The target is an ArsR family transcriptional regulator from Nonomuraea, or possibly one domain of it. The binding site spans a helical surface and an adjoining pair of strands, and the binder was a 90-residue helical minibinder. Nothing was tested at the bench: all structures and effects on binding are computed.

Target sequence: MTERAPECCTPLGSATITDAEAASTAELFKALAHPQRVKILNLLAVNGAAMCVLDIATTLELPQPNASHHLKLLSRAGLLTRQQCGTWAYYGLNHEVLERLSAVTAVTRPAAALGA

Starting binder sequence: GEEEEAAEEFESAFVSIVYKAQREIKELGGDVDLFRETAREASKDHMRRGAPPSKRSLRALFEEILKVLGEKDPELYRVLERVYREAANQ

The two are predicted to dock like this:
């Protein structure tokens, strides 16, 4: 049988969350837990297309080691896609992962008790 | 492999020099937008040509940027030329 880690991200409102599902969700949030990584995601979202390290580093005024580190970390976590185009690495948003992450916090408010 | 490592080294060297030059241009009150756009356009042209990630290709890329800056903004030319020259001497 297939031994796959559960897909991120099981909604918080789910009846039960397994240890594996909780770990997968936590790992993804941990990748977001840095201001510069949030700004990288914002830049890619506003740009609407993949960007190379040069564009990201110069726009956000990040030293090359910092930009490279954050991009690799975000890509390994699944938040970014990476494609090598000749000499240049291009990074884009992984929209499927972001959509699943967005769904995690969509906890439904309890309906008010209905009076007659 | 060796090709991916060479590409990473090329990209790292290019981005590091451009970042340093951009930072100094900003500190001098220079035209950061013109500098960044010029570097970006040259890197796209380099990619389109399929130029290999070699020291010769890196030098040619900076010489291309310097040529454009020399025509548009001599202050940006001087900053980039000095930053590039200092990095190449190491």
């Amino acid at each position: 049988m297939t031994e796959r880690a559960p897909e991120c991200c099981t909604p918080l409102g789910s009846a039960t969350i397994t240890d594996a599902e909780a770990a997968s969700t936590a790992e993804l949030f941990k990748a977001l837990a840095h201001p510069q990584r949030v700004k990288i995601l914002n830049l890619l979202a506003v740009n609407g297309a993949a960007m190379c390290v040069l564009d990201i580093a110069t726009t956000l005024e990040l030293p090359q080691p910092n930009a490279s580190h954050h991009l690799k970390l975000l890509s390994r976590a699944g938040l970014l896609t990476r494609q090598q185009c000749g000499t240049w690495a291009y990074y884009g948003l992984n929209h499927e992962v972001l959509e699943r992450l967005s769904a995690v916090t969509a906890v439904t408010r309890p309906a008010a008790a209905l009076g007659a | 492999g060796e090709e991916e490592e060479a590409a990473e080294e090329f990209e790292s060297a290019f981005v590091s020099i451009v970042y340093k030059a951009q930072r100094e241009i900003k500190e001098l009150g220079g035209d950061v937008d013109l500098f960044r756009e010029t570097a970006r356009e040259a890197s796209k042209d380099h990619m389109r040509r399929g130029a290999p990630p070699s020291k010769r290709s890196l030098r040619a890329l900076f010489e291309e940027i310097l040529k454009v800056l020399g025509e548009k903004d001599p202050e940006l030319y001087r900053v980039l030329e000095r930053v590039y020259r200092e990095a190449a001497n190491q």

On the target's helical side, V53 and L54 offered nonpolar surface near the polar D55, T58 and Q64, with E61 in a neighbouring loop. The strands presented the aromatic W88 and Y90, next to the loop residue T87. The binder lay across this site mainly with helices 1 and 2. Each variant was made from the best design so far, called the reference, and compared with it. Substituted residues always belong to the binder.

The first variant combined S12->K and K26->F in helix 1, where S12 hydrogen-bonded to target Q64 and K26 formed a salt bridge with target E61. It was predicted to be far worse than the reference, and no reliable binding arrangement emerged. Phenylalanine cannot pair with a carboxylate, and lysine may have been too long beside Q64.

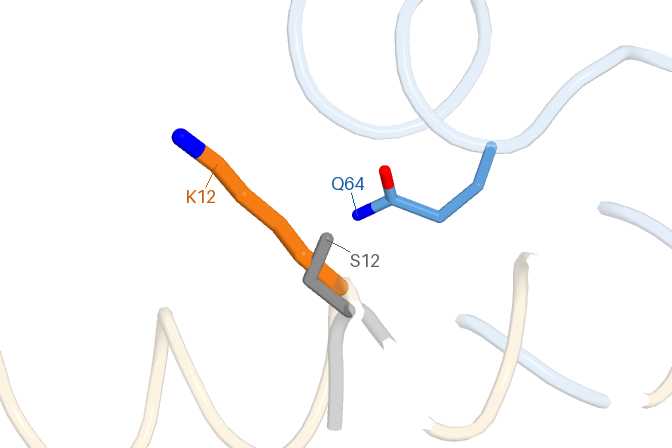
S12->K beside target Q64, with the old side chain gray, the new one orange and target residues blue. Only one of the repeated predictions is pictured each time, with dashes for its possible hydrogen bonds; the text counts only contacts that most of the models share.

E11->W was paired with L61->H. In helix 1, E11 lay against target V53 and W88 and hydrogen-bonded to the backbone of A89; the binder's L61, in helix 3, also touched W88. The predicted hold on the target loosened greatly, leaving the binder's position uncertain. Tryptophan probably could not replace the backbone bond, while histidine made a nonpolar contact more polar.

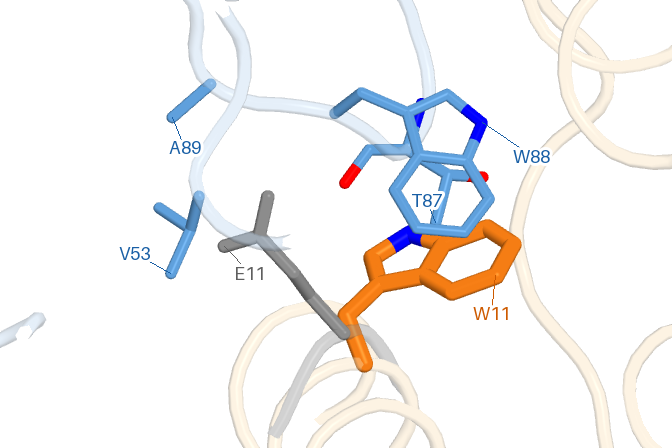
E11->W overlaid on the reference pose, with target V53, T87, W88 and A89.

Next came S16->N and M47->V. S16 in helix 1 only grazed target Q64, whereas M47 in helix 2 rested on target W88 and Y90. The computed verdict was essentially unchanged binding, and the reference stayed. N16 remained peripheral, V47 kept W88 but lost Y90, and binder H46 gained a hydrogen bond to target T87. The small gain and loss may have cancelled.

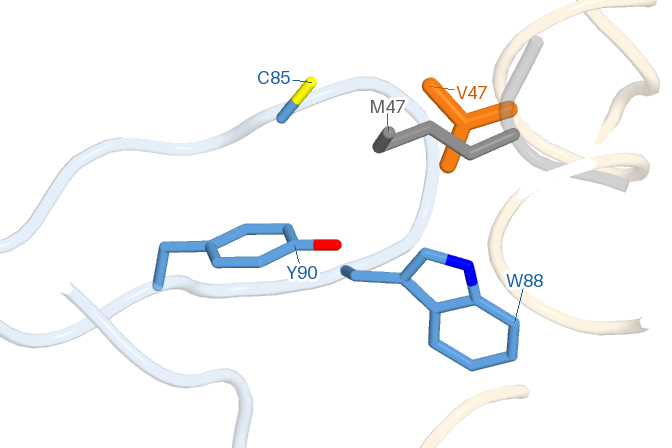
M47->V with target C85, W88 and Y90.

S43->W enlarged a helix 2 residue that touched target W88, and A51->T altered a loop residue at the fringe of target T87. The variant was predicted to be far worse and could not be placed with confidence. A rigid indole may have been too bulky beside W88, although the loop substitution could also have contributed.

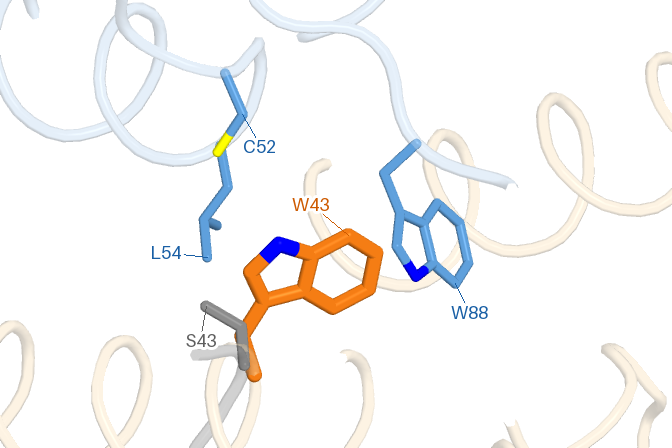
S43->W with target C52, L54 and W88.

K26->L and R40->E replaced two basic residues: K26 paired with target E61, and R40 in helix 2 lay against target D55. The modelled grip weakened sharply, with no dependable pose. The likely cause was electrostatic, since one acidic target residue lost its partner and the other now faced a like charge.

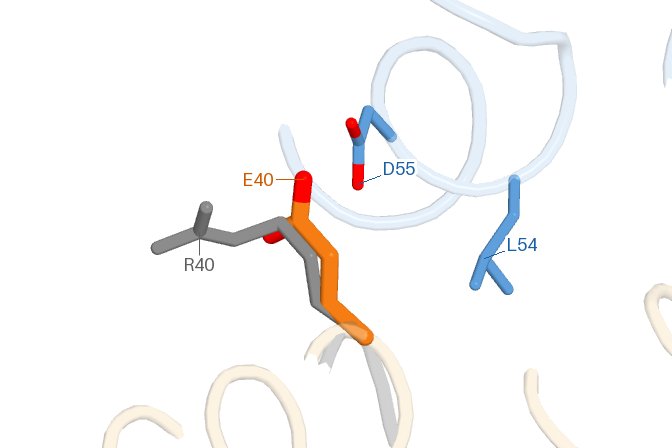
R40->E overlaid on the reference pose, with target L54 and D55.

S16->Q, at the edge of target Q64, was combined with K26->Y, at the salt bridge to target E61. The prediction was greatly reduced binding, without a well-defined complex. Tyrosine can donate a hydrogen bond but carries no positive charge, so it was probably a poor replacement for lysine.

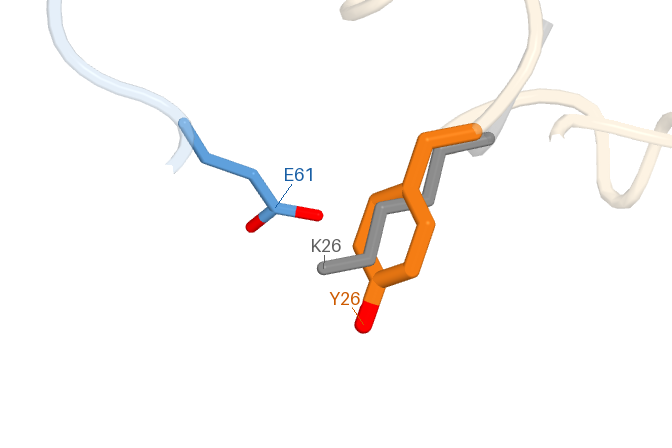
K26->Y overlaid on the reference pose, with target E61.

A7->V and F10->H lay early in helix 1, where both original residues touched target T87 and F10 also met W88. The variant was computed to be far worse than the reference, and its placement was unresolved. Branched valine may have crowded the target's loop, while histidine offered a smaller, more polar ring to W88.

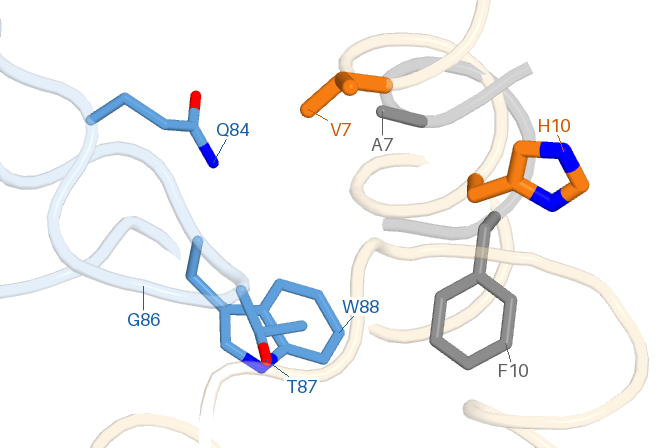
A7->V and F10->H with target Q84, G86, T87 and W88.

K26->E reversed the charge facing target E61, and R36->I replaced a helix 2 arginine that rested on target T58. The predicted hold became much looser, and no trustworthy pose was found. Repulsion between the two glutamates is a plausible reason, and isoleucine may also have been too short to reach T58.

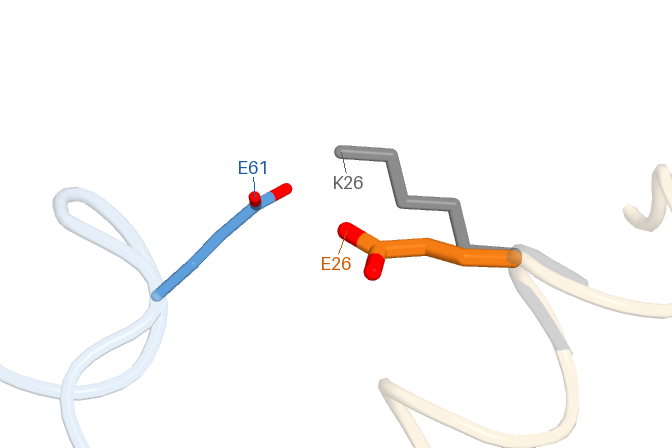
K26->E overlaid on the reference pose, with target E61.

V15->M and S16->P changed neighbours in helix 1. V15 nestled against target V53, L54 and Q64, while S16 only brushed Q64. The modelled verdict was much weaker binding, with no settled arrangement. Proline lacks the amide hydrogen needed within a helix and may have distorted this one; methionine may also have overfilled the space occupied by valine.

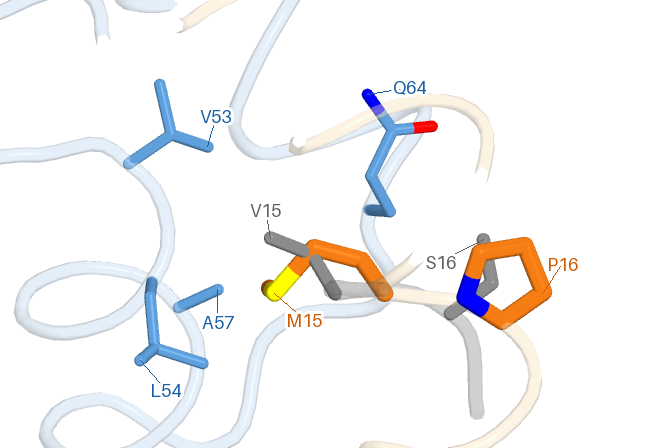
V15->M and S16->P overlaid on the reference pose, with target V53, L54, A57 and Q64.

E8->R was tried with M47->Y. E8 in helix 1 formed a salt bridge with target K72, and M47 contacted target W88 and Y90. The variant was predicted to be worse than the reference. R8 made no lasting contact, and Y47 lay against target C85, G86 and W88 instead of reaching Y90. Because the valine variant had lost Y90 at no net cost, the broken salt bridge seems the likelier cause.

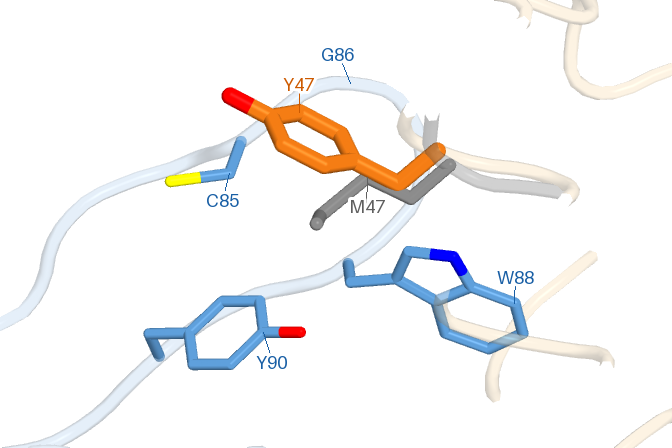
M47->Y with target C85, G86, W88 and Y90.

E11->D shortened the side chain that bonded to the backbone of target A89, and Y19->R replaced a helix 1 ring lying over target E61, L62 and P63. The computed hold loosened greatly, and the pose became uncertain. Aspartate keeps the charge but may not have reached the backbone, and arginine probably fitted the loop less well than a ring.

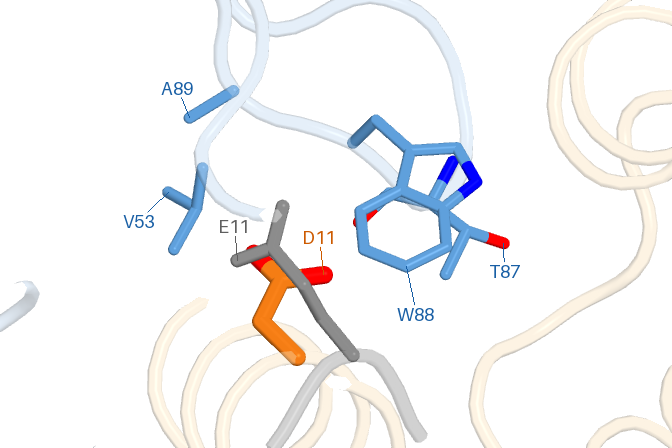
E11->D with target V53, T87, W88 and A89.

F14->Y added a hydroxyl to a helix 1 ring that met target L54 and W88, while K26->R exchanged the base paired with target E61. The prediction was greatly reduced binding. Yet Y14 kept both partners and R26 kept the salt bridge, so the contacts do not explain the result. A hydroxyl in nonpolar surroundings is one possible cost.

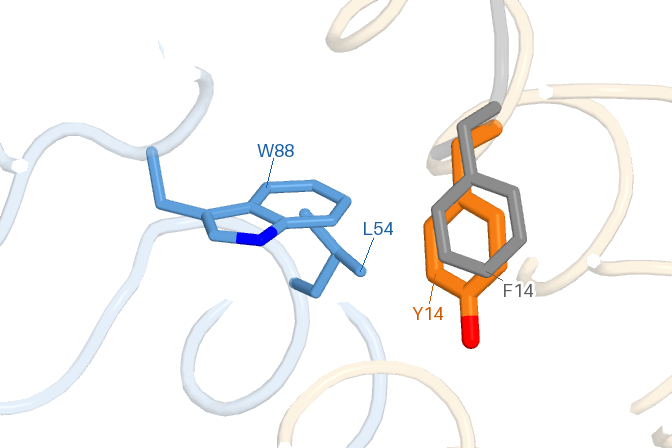
F14->Y with target L54 and W88.

S12->A and S43->M replaced two serines, one hydrogen-bonded to target Q64 and the other touching target W88. The variant was predicted to be better and became the reference, carrying both substitutions forward. A12 rested against Q64, M43 reached target C52 and L54 as well as W88, and binder R36 gained a hydrogen bond to target T59. Flexible methionine probably filled a nonpolar space that tryptophan could not fit, though alanine, which favors helices, may share the credit.

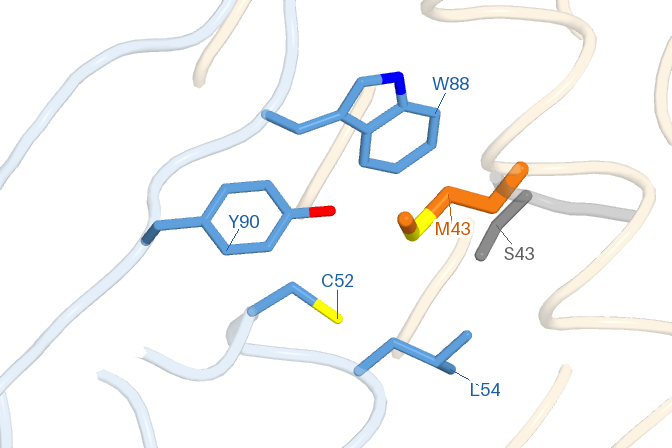
S43->M with target C52, L54, W88 and Y90.

In this new background, A7->L enlarged the residue against target T87, and F14->L removed the ring against target L54 and W88. The modelled grip slackened severely, with no reliable placement. Leucine may have been too large at position 7 and too small to cover both partners at position 14.

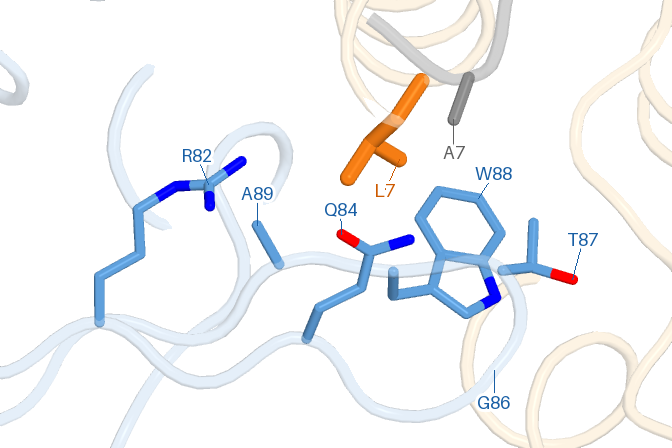
A7->L with target R82, Q84, G86, T87, W88 and A89.

F14->K put a charge at the contact with target L54 and W88, and S16->N changed the residue skimming target Q64. The computed verdict was far weaker binding, and the complex was poorly defined. Since N16 had been tolerated earlier, lysine in a hydrophobic patch was the probable cause.

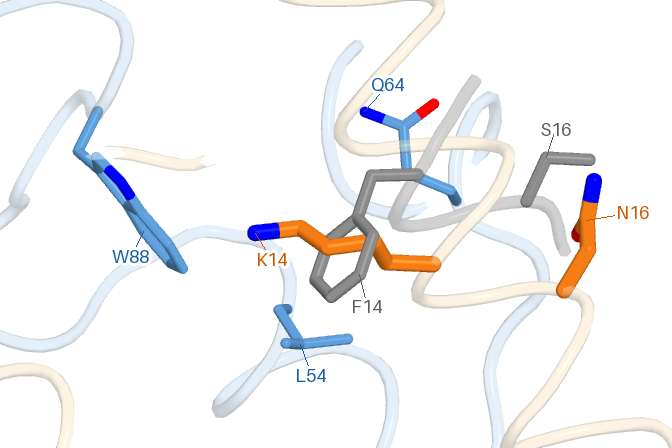
F14->K and S16->N with target L54, Q64 and W88.

A7->S was combined with R36->E. A7 touched target T87, and R36 now hydrogen-bonded to target T58 and T59. The variant was predicted to be far worse, with no convincing pose. Glutamate cannot donate hydrogen bonds as arginine does, and it may have been repelled by target D55 nearby. The serine's share is unknown.

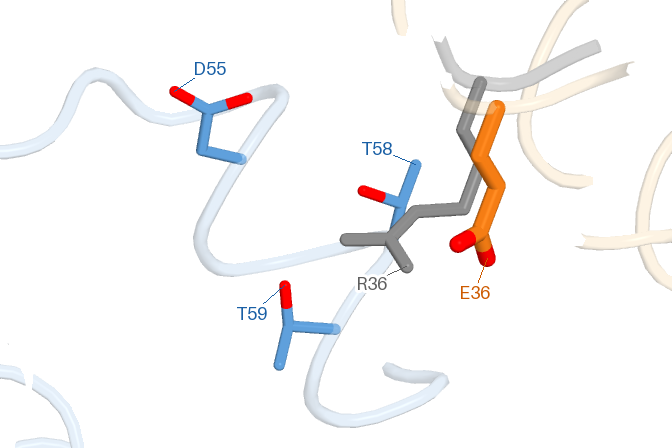
R36->E with target D55, T58 and T59.

F10->Y modified the ring against target T87 and W88, while K26->M removed the charge paired with target E61. The predicted hold loosened greatly. Y10 kept its partners, but M26 touched E61 without a salt bridge. Binder R36 also lost its bond to target T59, and binder H46 its contact with W88. The missing charge may have mattered, although the arginine variant showed that keeping it did not guarantee success.

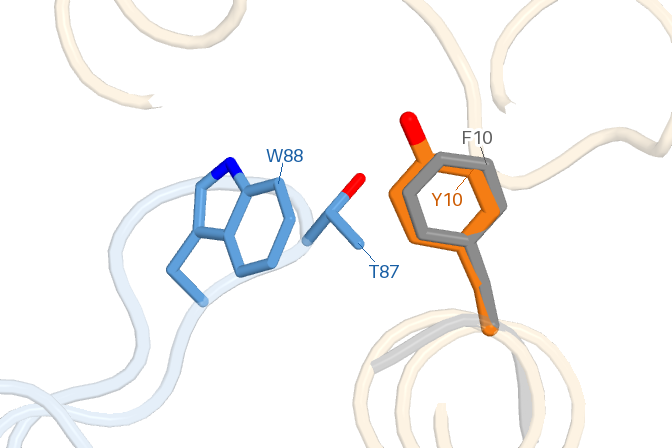
F10->Y with target T87 and W88.

K44->L and M47->Q lay in helix 2, where K44 had no persistent target contact and M47 rested on target W88 and Y90. The modelled verdict was improved binding, and this variant became the reference with both substitutions. L44 only grazed Y90, whereas Q47 kept both aromatic contacts and added a hydrogen bond to Y90. Glutamine's similar reach and polar tip plausibly helped, but its effect was not isolated.

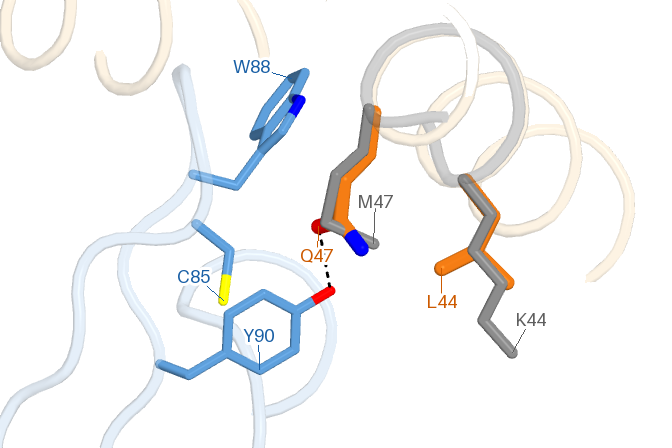
M47->Q and K44->L with target C85, W88 and Y90.

P52->Y and P53->A replaced two prolines in the binder's loop, both at the margin of target T87. The variant was predicted to be about equivalent, so neither substitution was kept. The new residues were just as marginal, suggesting that these side chains contributed little to the interface.

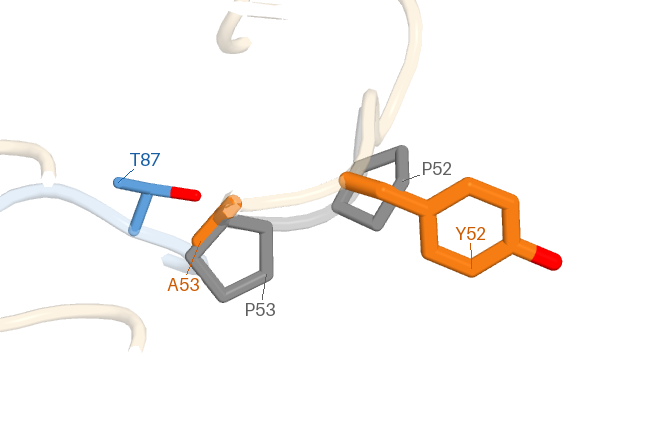
P52->Y and P53->A with target T87.

The best design overall therefore carried S12->A, S43->M, K44->L and M47->Q. It was predicted to bind far better than the starting design, with a confidently modelled interface.

Final binder sequence: GEEEEAAEEFEAAFVSIVYKAQREIKELGGDVDLFRETAREAMLDHQRRGAPPSKRSLRALFEEILKVLGEKDPELYRVLERVYREAANQ

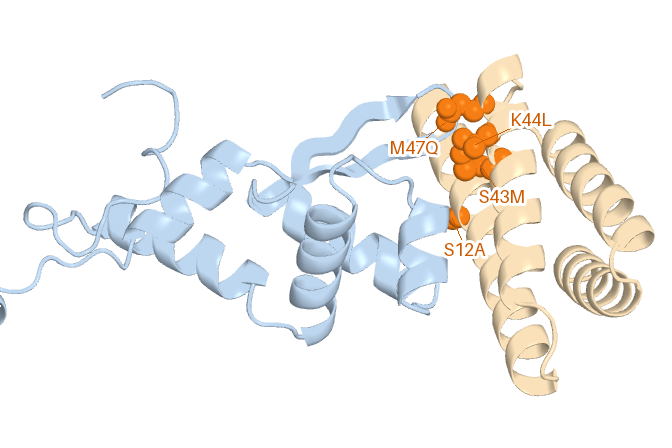
The final complex, with the target pale blue, the binder pale orange and side chains that differ from the start shown as orange spheres.

Because substitutions came in pairs, preferences at single positions remain inferences. The predictions favor a closely fitted nonpolar cover for target V53, L54 and W88, supplied by binder F10, F14, V15, V18, M43 and L61. They favor small residues at binder positions 7 and 12, the reach of E11 to the target's A89 backbone, Y19 over the target's E61 to P63 loop, and a glutamine at 47 that can both touch and hydrogen-bond to target Y90. Around this core they favor complementary polar partners: binder E8 for target K72, K26 for E61, R40 for D55, and R36 for T58 and T59.

The predictions disfavor removing or reversing those charges, adding polar groups to the two phenylalanines, placing a bulky ring at binder position 43, or putting proline within helix 1. The binder's loop positions 52 and 53 appeared tolerant of change, but offered no predicted gain.